Designing a minibinder against a Sphingobium JAB domain

The site on this JAB domain-containing protein from Sphingobium posed a problem of mixed chemistry. Aliphatic and aromatic side chains lay among acidic and basic ones across helices, strands and loops, so a binder had to cover nonpolar surface without burying charges unpaired.

Target sequence: MTLWLSATANLRILELGTAFHPLETGGVMLGWHDGEDRIVARVIGPGPRAMHGRHAFIPDHAWQLEQIGKAFSASAGDLDYLGDWHTHPDTPAVMSNEDHMTLRRIAKRVPRAAMLITSLSEERFESRAWTYNKPGLLARARSVETDVRIFEPPEEWGLEKIGGPNLQ

Starting design, 66 residues in three helices: RVYKQSDYDEFVKEFQKEYEKNPFMSYDEFLEAVYLLLEEAKERFGSSSSSRSSFSKAARRRARRR

Here is the predicted structure of the unmutated complex.
């Protein structure tokens, strides 16, 4: 099981993370499922009314819903909500207790949703992801880490036309 | 059934009308709205297409080169 992060989405995460450093930022992931894999084609950022802190981030949810709709329309239904992303400025890409609770909260509404965390420091980054599921037959549902791989999207997808995200 | 761009535009416009004028949407309201968007889209247009499976193969190849 792998979360495939497009270079387009990764670049946007890094741009936003750098712009808000040393504060957290975040948003939503857009794409589709392919079997057990998740294909993250684009991301949406925080929005103009988001609140950014060193250890917390509150998105502009109404703006994000509007952008999810626009991306769904612009992609002719190809891009769905896959979960959330946020940054950890100068802090490891490890989920806090609050992040685990948030992922559980998302998964109760949107099964198979994921959480992606990108740690940023000067000239390097690290991205890790989790899903909320049962790791085995007898196990309780919990946050389970999934592999993250970055890929170059084909030009034929026209990702640059889909949702010129905002610039907040 | 084959859907045009305008079918998706119309769907989204109608969906968004229910949430306009809520600039301080809570996270629970957001998640509920996203869930409803996904479910209504599935009902109207069908499930997410598996026609994108060739994409996943190409993505795996490119990731290996990295």
């Amino acid at each position: 099981m792998t979360l495939w992060l497009s270079a387009t989405a990764n670049l946007r995460i890094l741009e936003l993370g750098t712009a808000f450093h040393p504060l957290e930022t975040g948003g939503v992931m857009l794409g589709w499922h392919d079997g057990e894999d998740r294909i993250v084609a684009r991301v949406i950022g925080p929005g103009p009314r988001a609140m950014h802190g060193r250890h917390a981030f509150i998105p502009d949810h109404a703006w994000q819903l509007e952008q999810i709709g626009k991306a769904f329309s612009a992609s002719a239904g190809d891009l769905d909500y896959l979960g959330d992303w946020h940054t950890h400025p100068d802090t490891p890409a490890v989920m806090s207790n609050e992040d685990h609770m948030t992922l559980r909260r998302i998964a109760k509404r949107v099964p198979r949703a994921a959480m992606l965390i990108t740690s940023l420091s000067e000239e390097r980054f690290e991205s890790r992801a989790w899903t909320y599921n049962k790791p085995g037959l007898l196990a309780r549902a919990r946050s389970v880490e999934t592999d993250v791989r970055i890929f170059e999207p084909p030009e034929e997808w026209g990702l640059e036309k889909i949702g010129g995200p905002n610039l907040q | 059934r084959v859907y045009k761009q305008s079918d998706y535009d119309e769907f989204v416009k109608e969906f968004q009308k229910e949430y306009e004028k809520n600039p301080f949407m809570s996270y629970d309201e957001f998640l509920e709205a996203v869930y409803l968007l996904l479910e209504e889209a599935k009902e109207r247009f069908g499930s997410s297409s598996s026609s994108r499976s060739s994409f996943s193969k190409a993505a795996r190849r490119r990731a290996r080169r990295r």

All structures and effects described here came from calculation, and none from experiment. Substitutions always refer to the binder, and each trial was made on the running best and compared with it.

Trial 1. F11L with S56N gave a poorer predicted binder. On binder helix 1, F11 had rested against target F72, and the smaller leucine made no lasting contact. On helix 3, N56 kept serine's hydrogen bond to target D34 and added one to W32. Losing the aromatic contact may have outweighed that gain, though several hydrogen bonds elsewhere also disappeared.

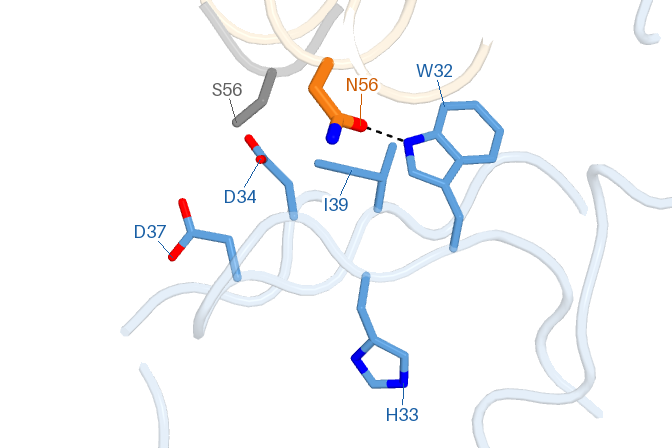
S56N beside target W32, D34 and D37, with the old side chain in gray, the new one in orange and target residues in blue. Throughout, dashed lines are the polar contacts of just the one model drawn; the text follows the consensus of the predictions, so the two can differ.

Trial 2. The predicted effect of V12L and A59V was negative. L12, on helix 1, met the same target residues as valine, G69 and S73. V59, on helix 3, added target W4 and W157 to alanine's contact with F151. Apart from a lost backbone hydrogen bond between binder P23 and target R49, the contacts offered little explanation.

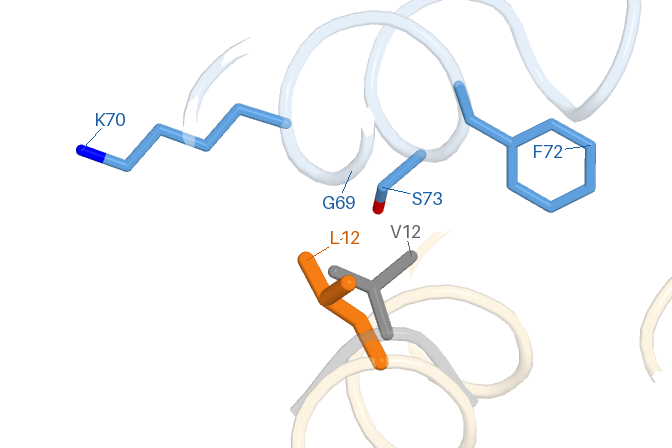
V12L near target G69 and S73.

Trial 3. Q5H, Y19F and F30A together underperformed badly in silico. On helix 2, F30 had spanned target H61, Q64, L65, I68 and Y81, whereas alanine reached only H61. H5 retained just one of glutamine's two hydrogen bonds to target S73, and F19 lost tyrosine's contact with target L65. The space vacated by the F30 ring seemed the likeliest cost.

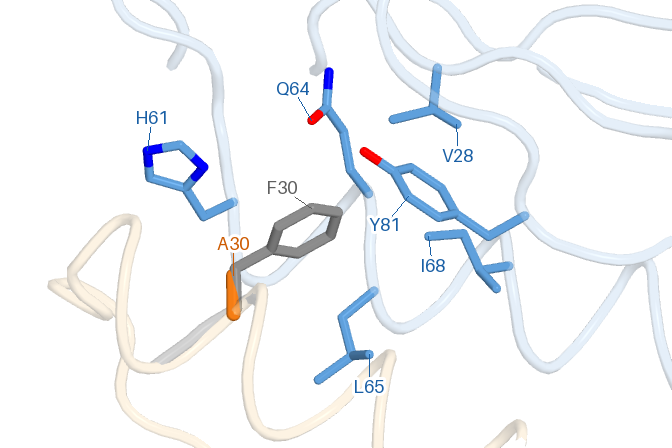
F30A among target H61, Q64, L65, I68 and Y81.

Trial 4. With L37F, L38R and S54R, the design was expected to be a stronger binder. On helix 2, L37 had only grazed target I68, while phenylalanine lay across I68, G69 and F72, plausibly because a flat ring fits over the room a glycine leaves. R38 turned leucine's contact with target D80 into a salt bridge and also reached V110. Position 54 stayed off the interface. All three substitutions were carried forward.

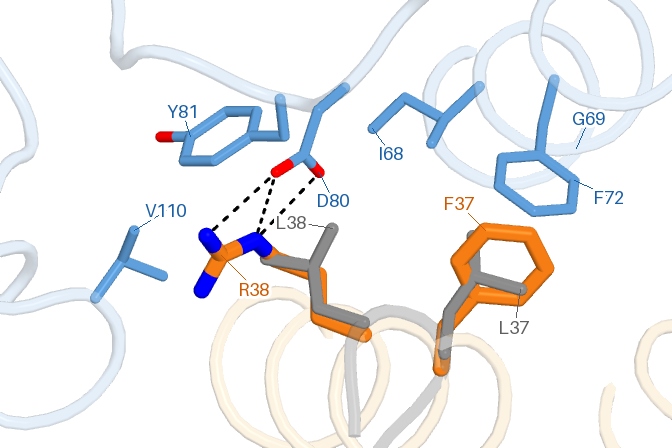
L37F and L38R with target I68, G69, F72, D80 and V110.

Trial 5. Q16F and R38K were computed to be unfavorable. On helix 1, F16 exchanged a hydrogen bond to the target's E66 backbone for packing against L65 and G69. Lysine kept the charge at position 38 but lost both target D80 and V110. Binder Q5, Y8 and F11 also lost contacts, so the cause could not be pinned to one position.

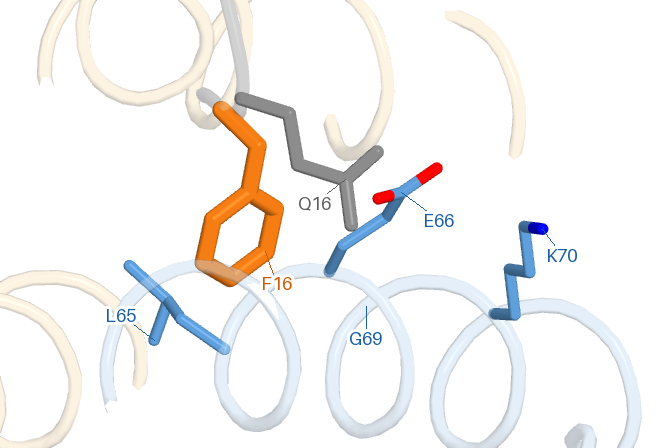
Q16F near target L65, E66 and G69.

Trial 6. A poorer predicted binder resulted from V12Y, A33V and F55L. Y12 added contacts with target K70 and the E66 backbone, and V33 stayed on target L65. On helix 3, L55 left target E156, kept W157 and gained W4, I39 and F151. Meanwhile binder Q5 and Q16 lost hydrogen bonds and F37 left target I68, suggesting that the new contacts came at the price of a shifted fit.

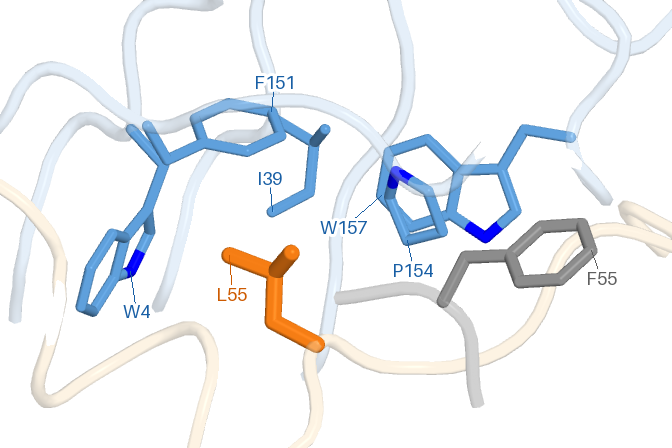
F55L near target W4, I39, F151 and W157, with the old binder laid onto the new pose.

Trial 7. For S26A, R52K and R62Y, the predicted effect was strongly negative. On helix 3, R52 had lain against target W32 while forming a salt bridge and a backbone hydrogen bond with D78. Lysine barely reached either residue, perhaps for want of arginine's flat, multiply bonding tip. Y62 moved from target P154 to E152, position 26 remained marginal, and binder Y8 lost its hold on target A76 and G77.

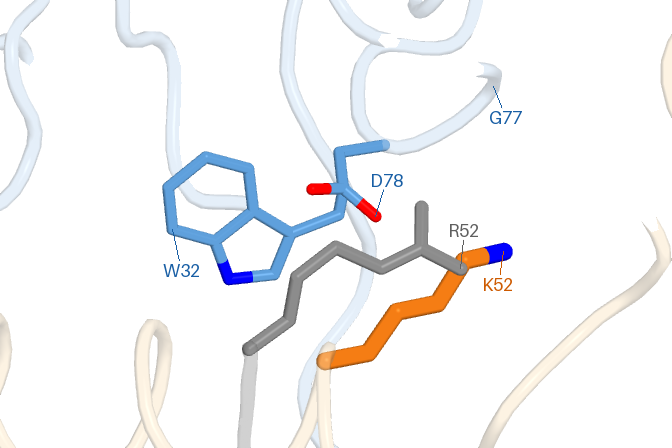
R52K beside target W32, G77 and D78.

Trial 8. Q16E with Y19F left predicted binding about the same. E16 lost the hydrogen bond to the target's E66 backbone, as glutamate has no amide to donate one, and F19 again came away from target L65. Neither helix 1 contact appeared essential, which argued against Y19F as the main cause in trial 3.

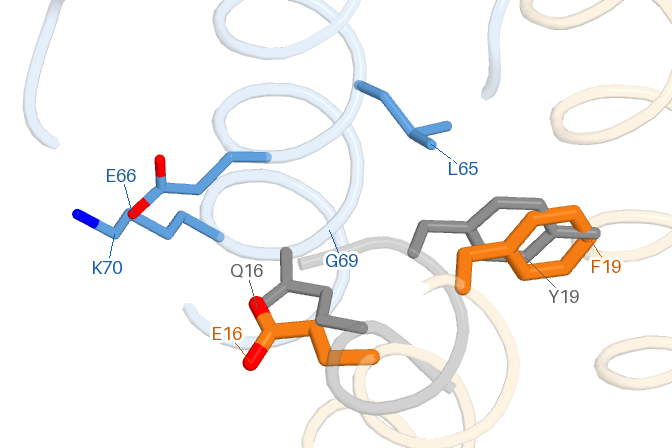
Q16E and Y19F near target L65 and E66.

Trial 9. F55Y, R60M and R62F, all on helix 3, were computed to be roughly neutral. Y55 gained a hydrogen bond to target D78 and packing on W32. M60 gave up salt bridges with target D34 and D37 but kept W4 and added F151, while F62 lost target P154. Gains and losses may have cancelled.

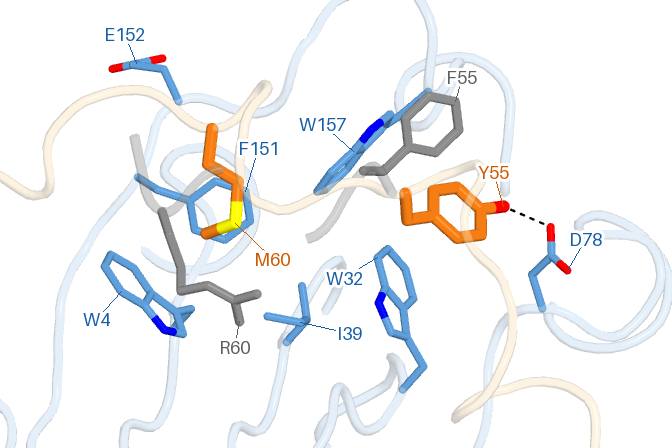
F55Y and R60M among target W4, W32, D78, F151 and W157.

Trial 10. The design bearing P23G, D28F and F37L was expected to be a much weaker binder. On helix 2, F28 lost aspartate's salt bridge with target R105 and found no new partner. L37 touched target L65 and F72 but no longer covered I68 and G69. Position 23 hardly met the target either way, although glycine may have loosened that loop. Binder Y8 also left target A76 and G77.

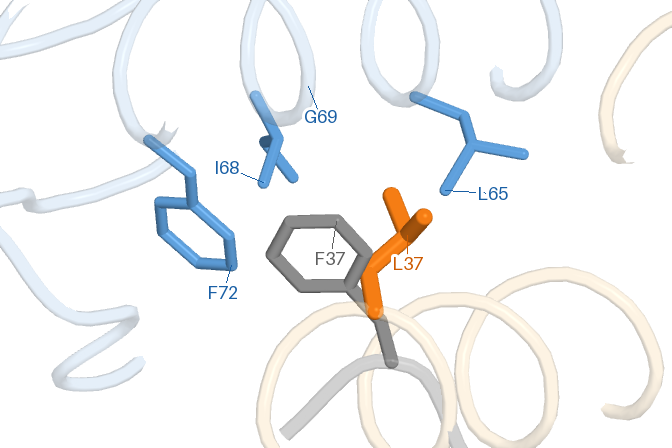
F37L near target L65, I68, G69 and F72.

Trial 11. Y27H, R38V and A63D made little difference in silico. On helix 2, H27 kept target H61 and I106 but lost T102, R105 and the hydrogen bond to D84, and V38 made no stable contact. Near the C-terminus, D63 formed a salt bridge with target R149, while binder R52 took over the pairing with target D80. These new pairs may have compensated, so R38 did not look indispensable.

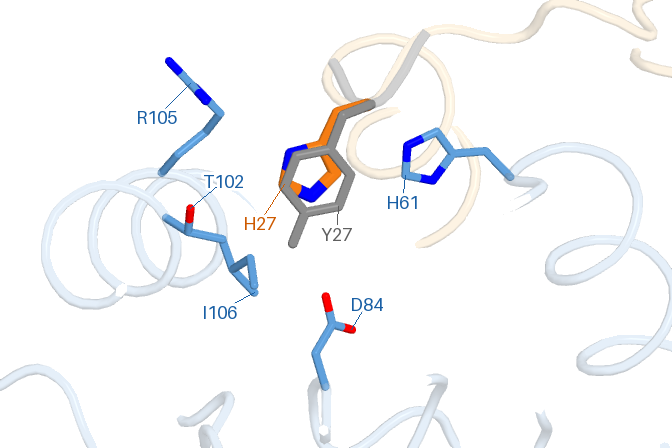
Y27H beside target H61, D84, T102, R105 and I106.

Trial 12. A33I and K57E produced a far poorer predicted binder. On helix 2, I33 touched only target L65, as alanine had. E57 placed a negative charge at the fringe of target D34, where lysine had made no regular contact. Binder Q5 lost both hydrogen bonds to target S73 and Y8 left target F72. The branched residue may have displaced helix 1, though charge repulsion could also have contributed.

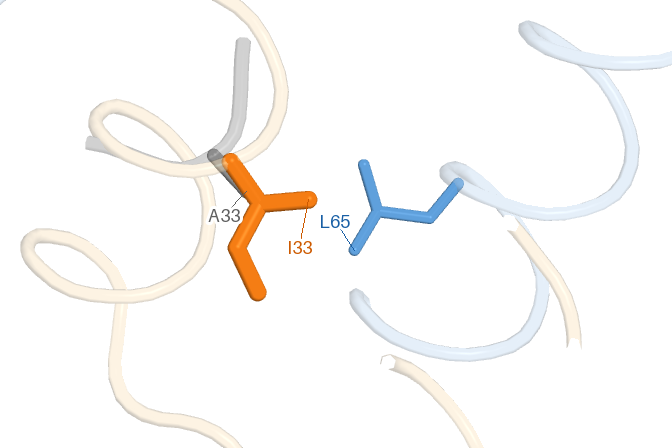
A33I against target L65.

Trial 13. The predicted effect of F30H with F55H was negligible. H30 kept target H61, Q64 and L65 and added a hydrogen bond to the H61 backbone, while losing I68 and Y81. H55 retained only target W157. A smaller, polar ring apparently sufficed at position 30.

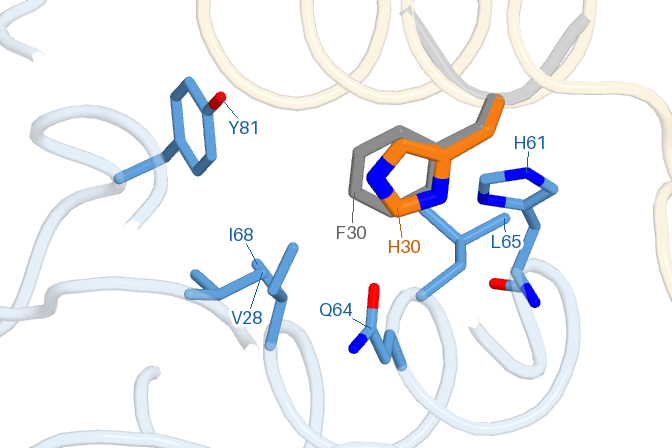
F30H among target H61, Q64, L65, I68 and Y81.

Trial 14. Q16L and F55K outperformed the running best in silico. L16 replaced a hydrogen bond with packing on target L65 and E66. K55 lay against target W32 and W157 and formed a salt bridge with D78, a plausible match for a nonpolar stem with a charged tip. Binder R52 gave up its own salt bridge to target D78, but binder S49 and S51 gained hydrogen bonds to it. Both substitutions were carried forward, their separate contributions unresolved.

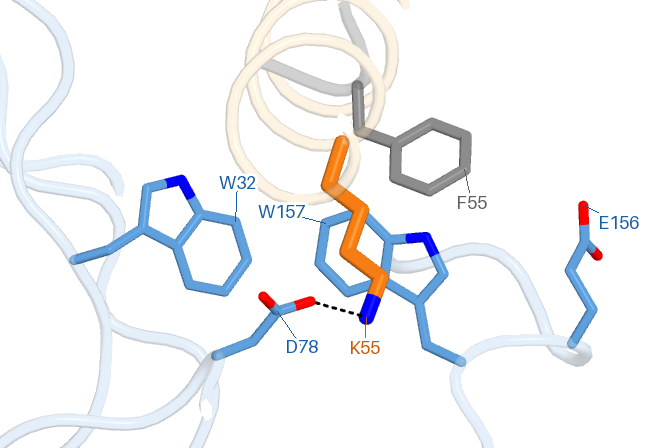
F55K with target W32, D78 and W157.

Trial 15. M25F, F37L and K55L were computed to be highly unfavorable. In the loop before helix 2, F25 met the same target residues as methionine: H61, A62 and L65. L37 lost target F72 and only brushed I68 and G69, and L55 lost target W32 and the D78 salt bridge. Undoing both interactions probably explained much of the decline.

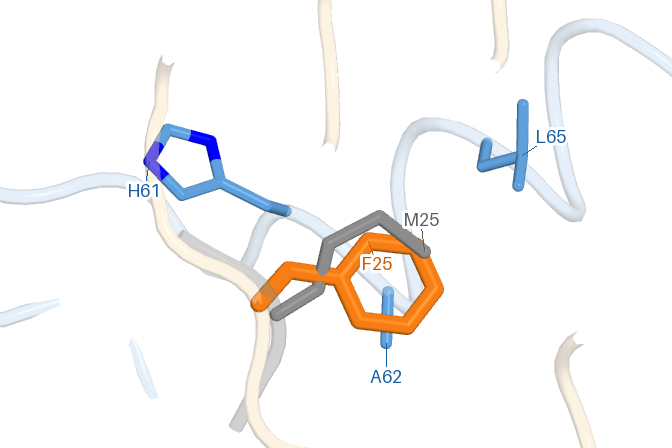
M25F against target H61, A62 and L65.

Trial 16. Combining F37L with R60W gave a design expected to bind more weakly. L37 again lost target F72. W60 spread over target W4, W32, D34, I39 and W157 and hydrogen-bonded to D34, but surrendered the salt bridges with D34 and D37. F37L had now appeared in three unfavorable trials, which pointed to a role for the ring without isolating it.

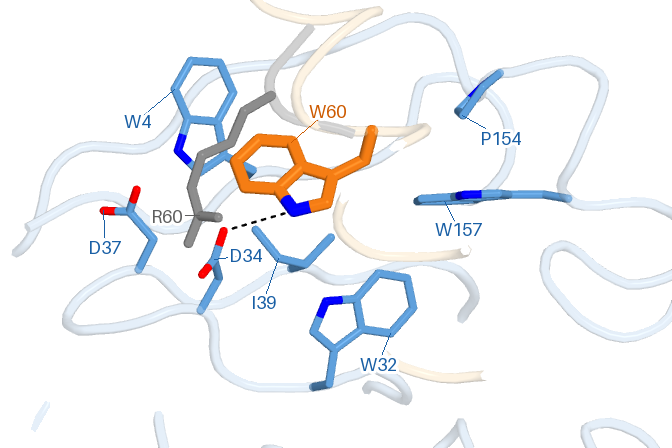
R60W among target W4, W32, D34, D37, I39 and W157, with the old binder laid onto the new pose.

Trial 17. F30T, L31W and R64Y underperformed in silico. T30, like alanine earlier, reached only target H61. W31 gained target Y81 and D84 but left R105, and binder Y27 lost its hydrogen bond to target D84. In the tail, Y64 traded a salt bridge with target E152 for a hydrogen bond and wider packing. The added contacts apparently did not make up for the missing ring at position 30.

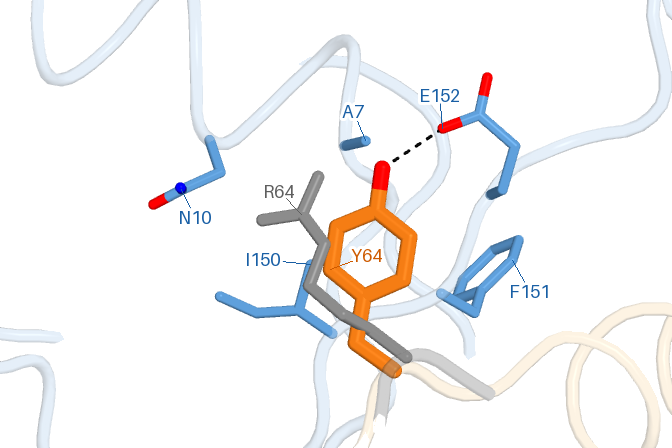
R64Y near target A7, I150, F151 and E152.

The best design overall was that of trial 14, carrying Q16L, L37F, L38R, S54R and F55K. It was a far better predicted binder than the start, with a confidently modelled interface.

Final sequence: RVYKQSDYDEFVKEFLKEYEKNPFMSYDEFLEAVYLFREEAKERFGSSSSSRSRKSKAARRRARRR

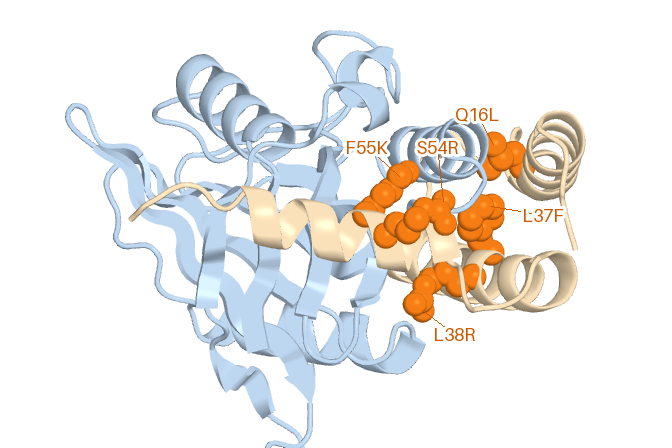
The final complex, with the target in pale blue, the binder in pale orange and side chains that differ from the start as orange spheres.

Since substitutions were always combined, advice on single positions remained inference. On the target helix spanning H61 to F72, the predictions favored rings at binder positions 30 and 37: phenylalanine or histidine at 30, and phenylalanine at 37. Binder F11 and L16 extended this nonpolar cover, while binder Q5 and D9 hydrogen-bonded to target S73.

Around target W32 and D78, the predictions favored long cationic side chains, arginine at binder 52 and lysine at 55, although tyrosine and histidine were tolerated at 55. The best design also paired binder D28 and E32 with target R105 and R109, binder R38 with target D80, and binder R60 with target D34 and D37. The last two pairings could be traded for other contacts.

The predictions argued against alanine or threonine at binder 30, leucine at 37 or 55, lysine at 52, and larger residues in place of V12 or A33. Added bulk often made new contacts without improving predicted binding.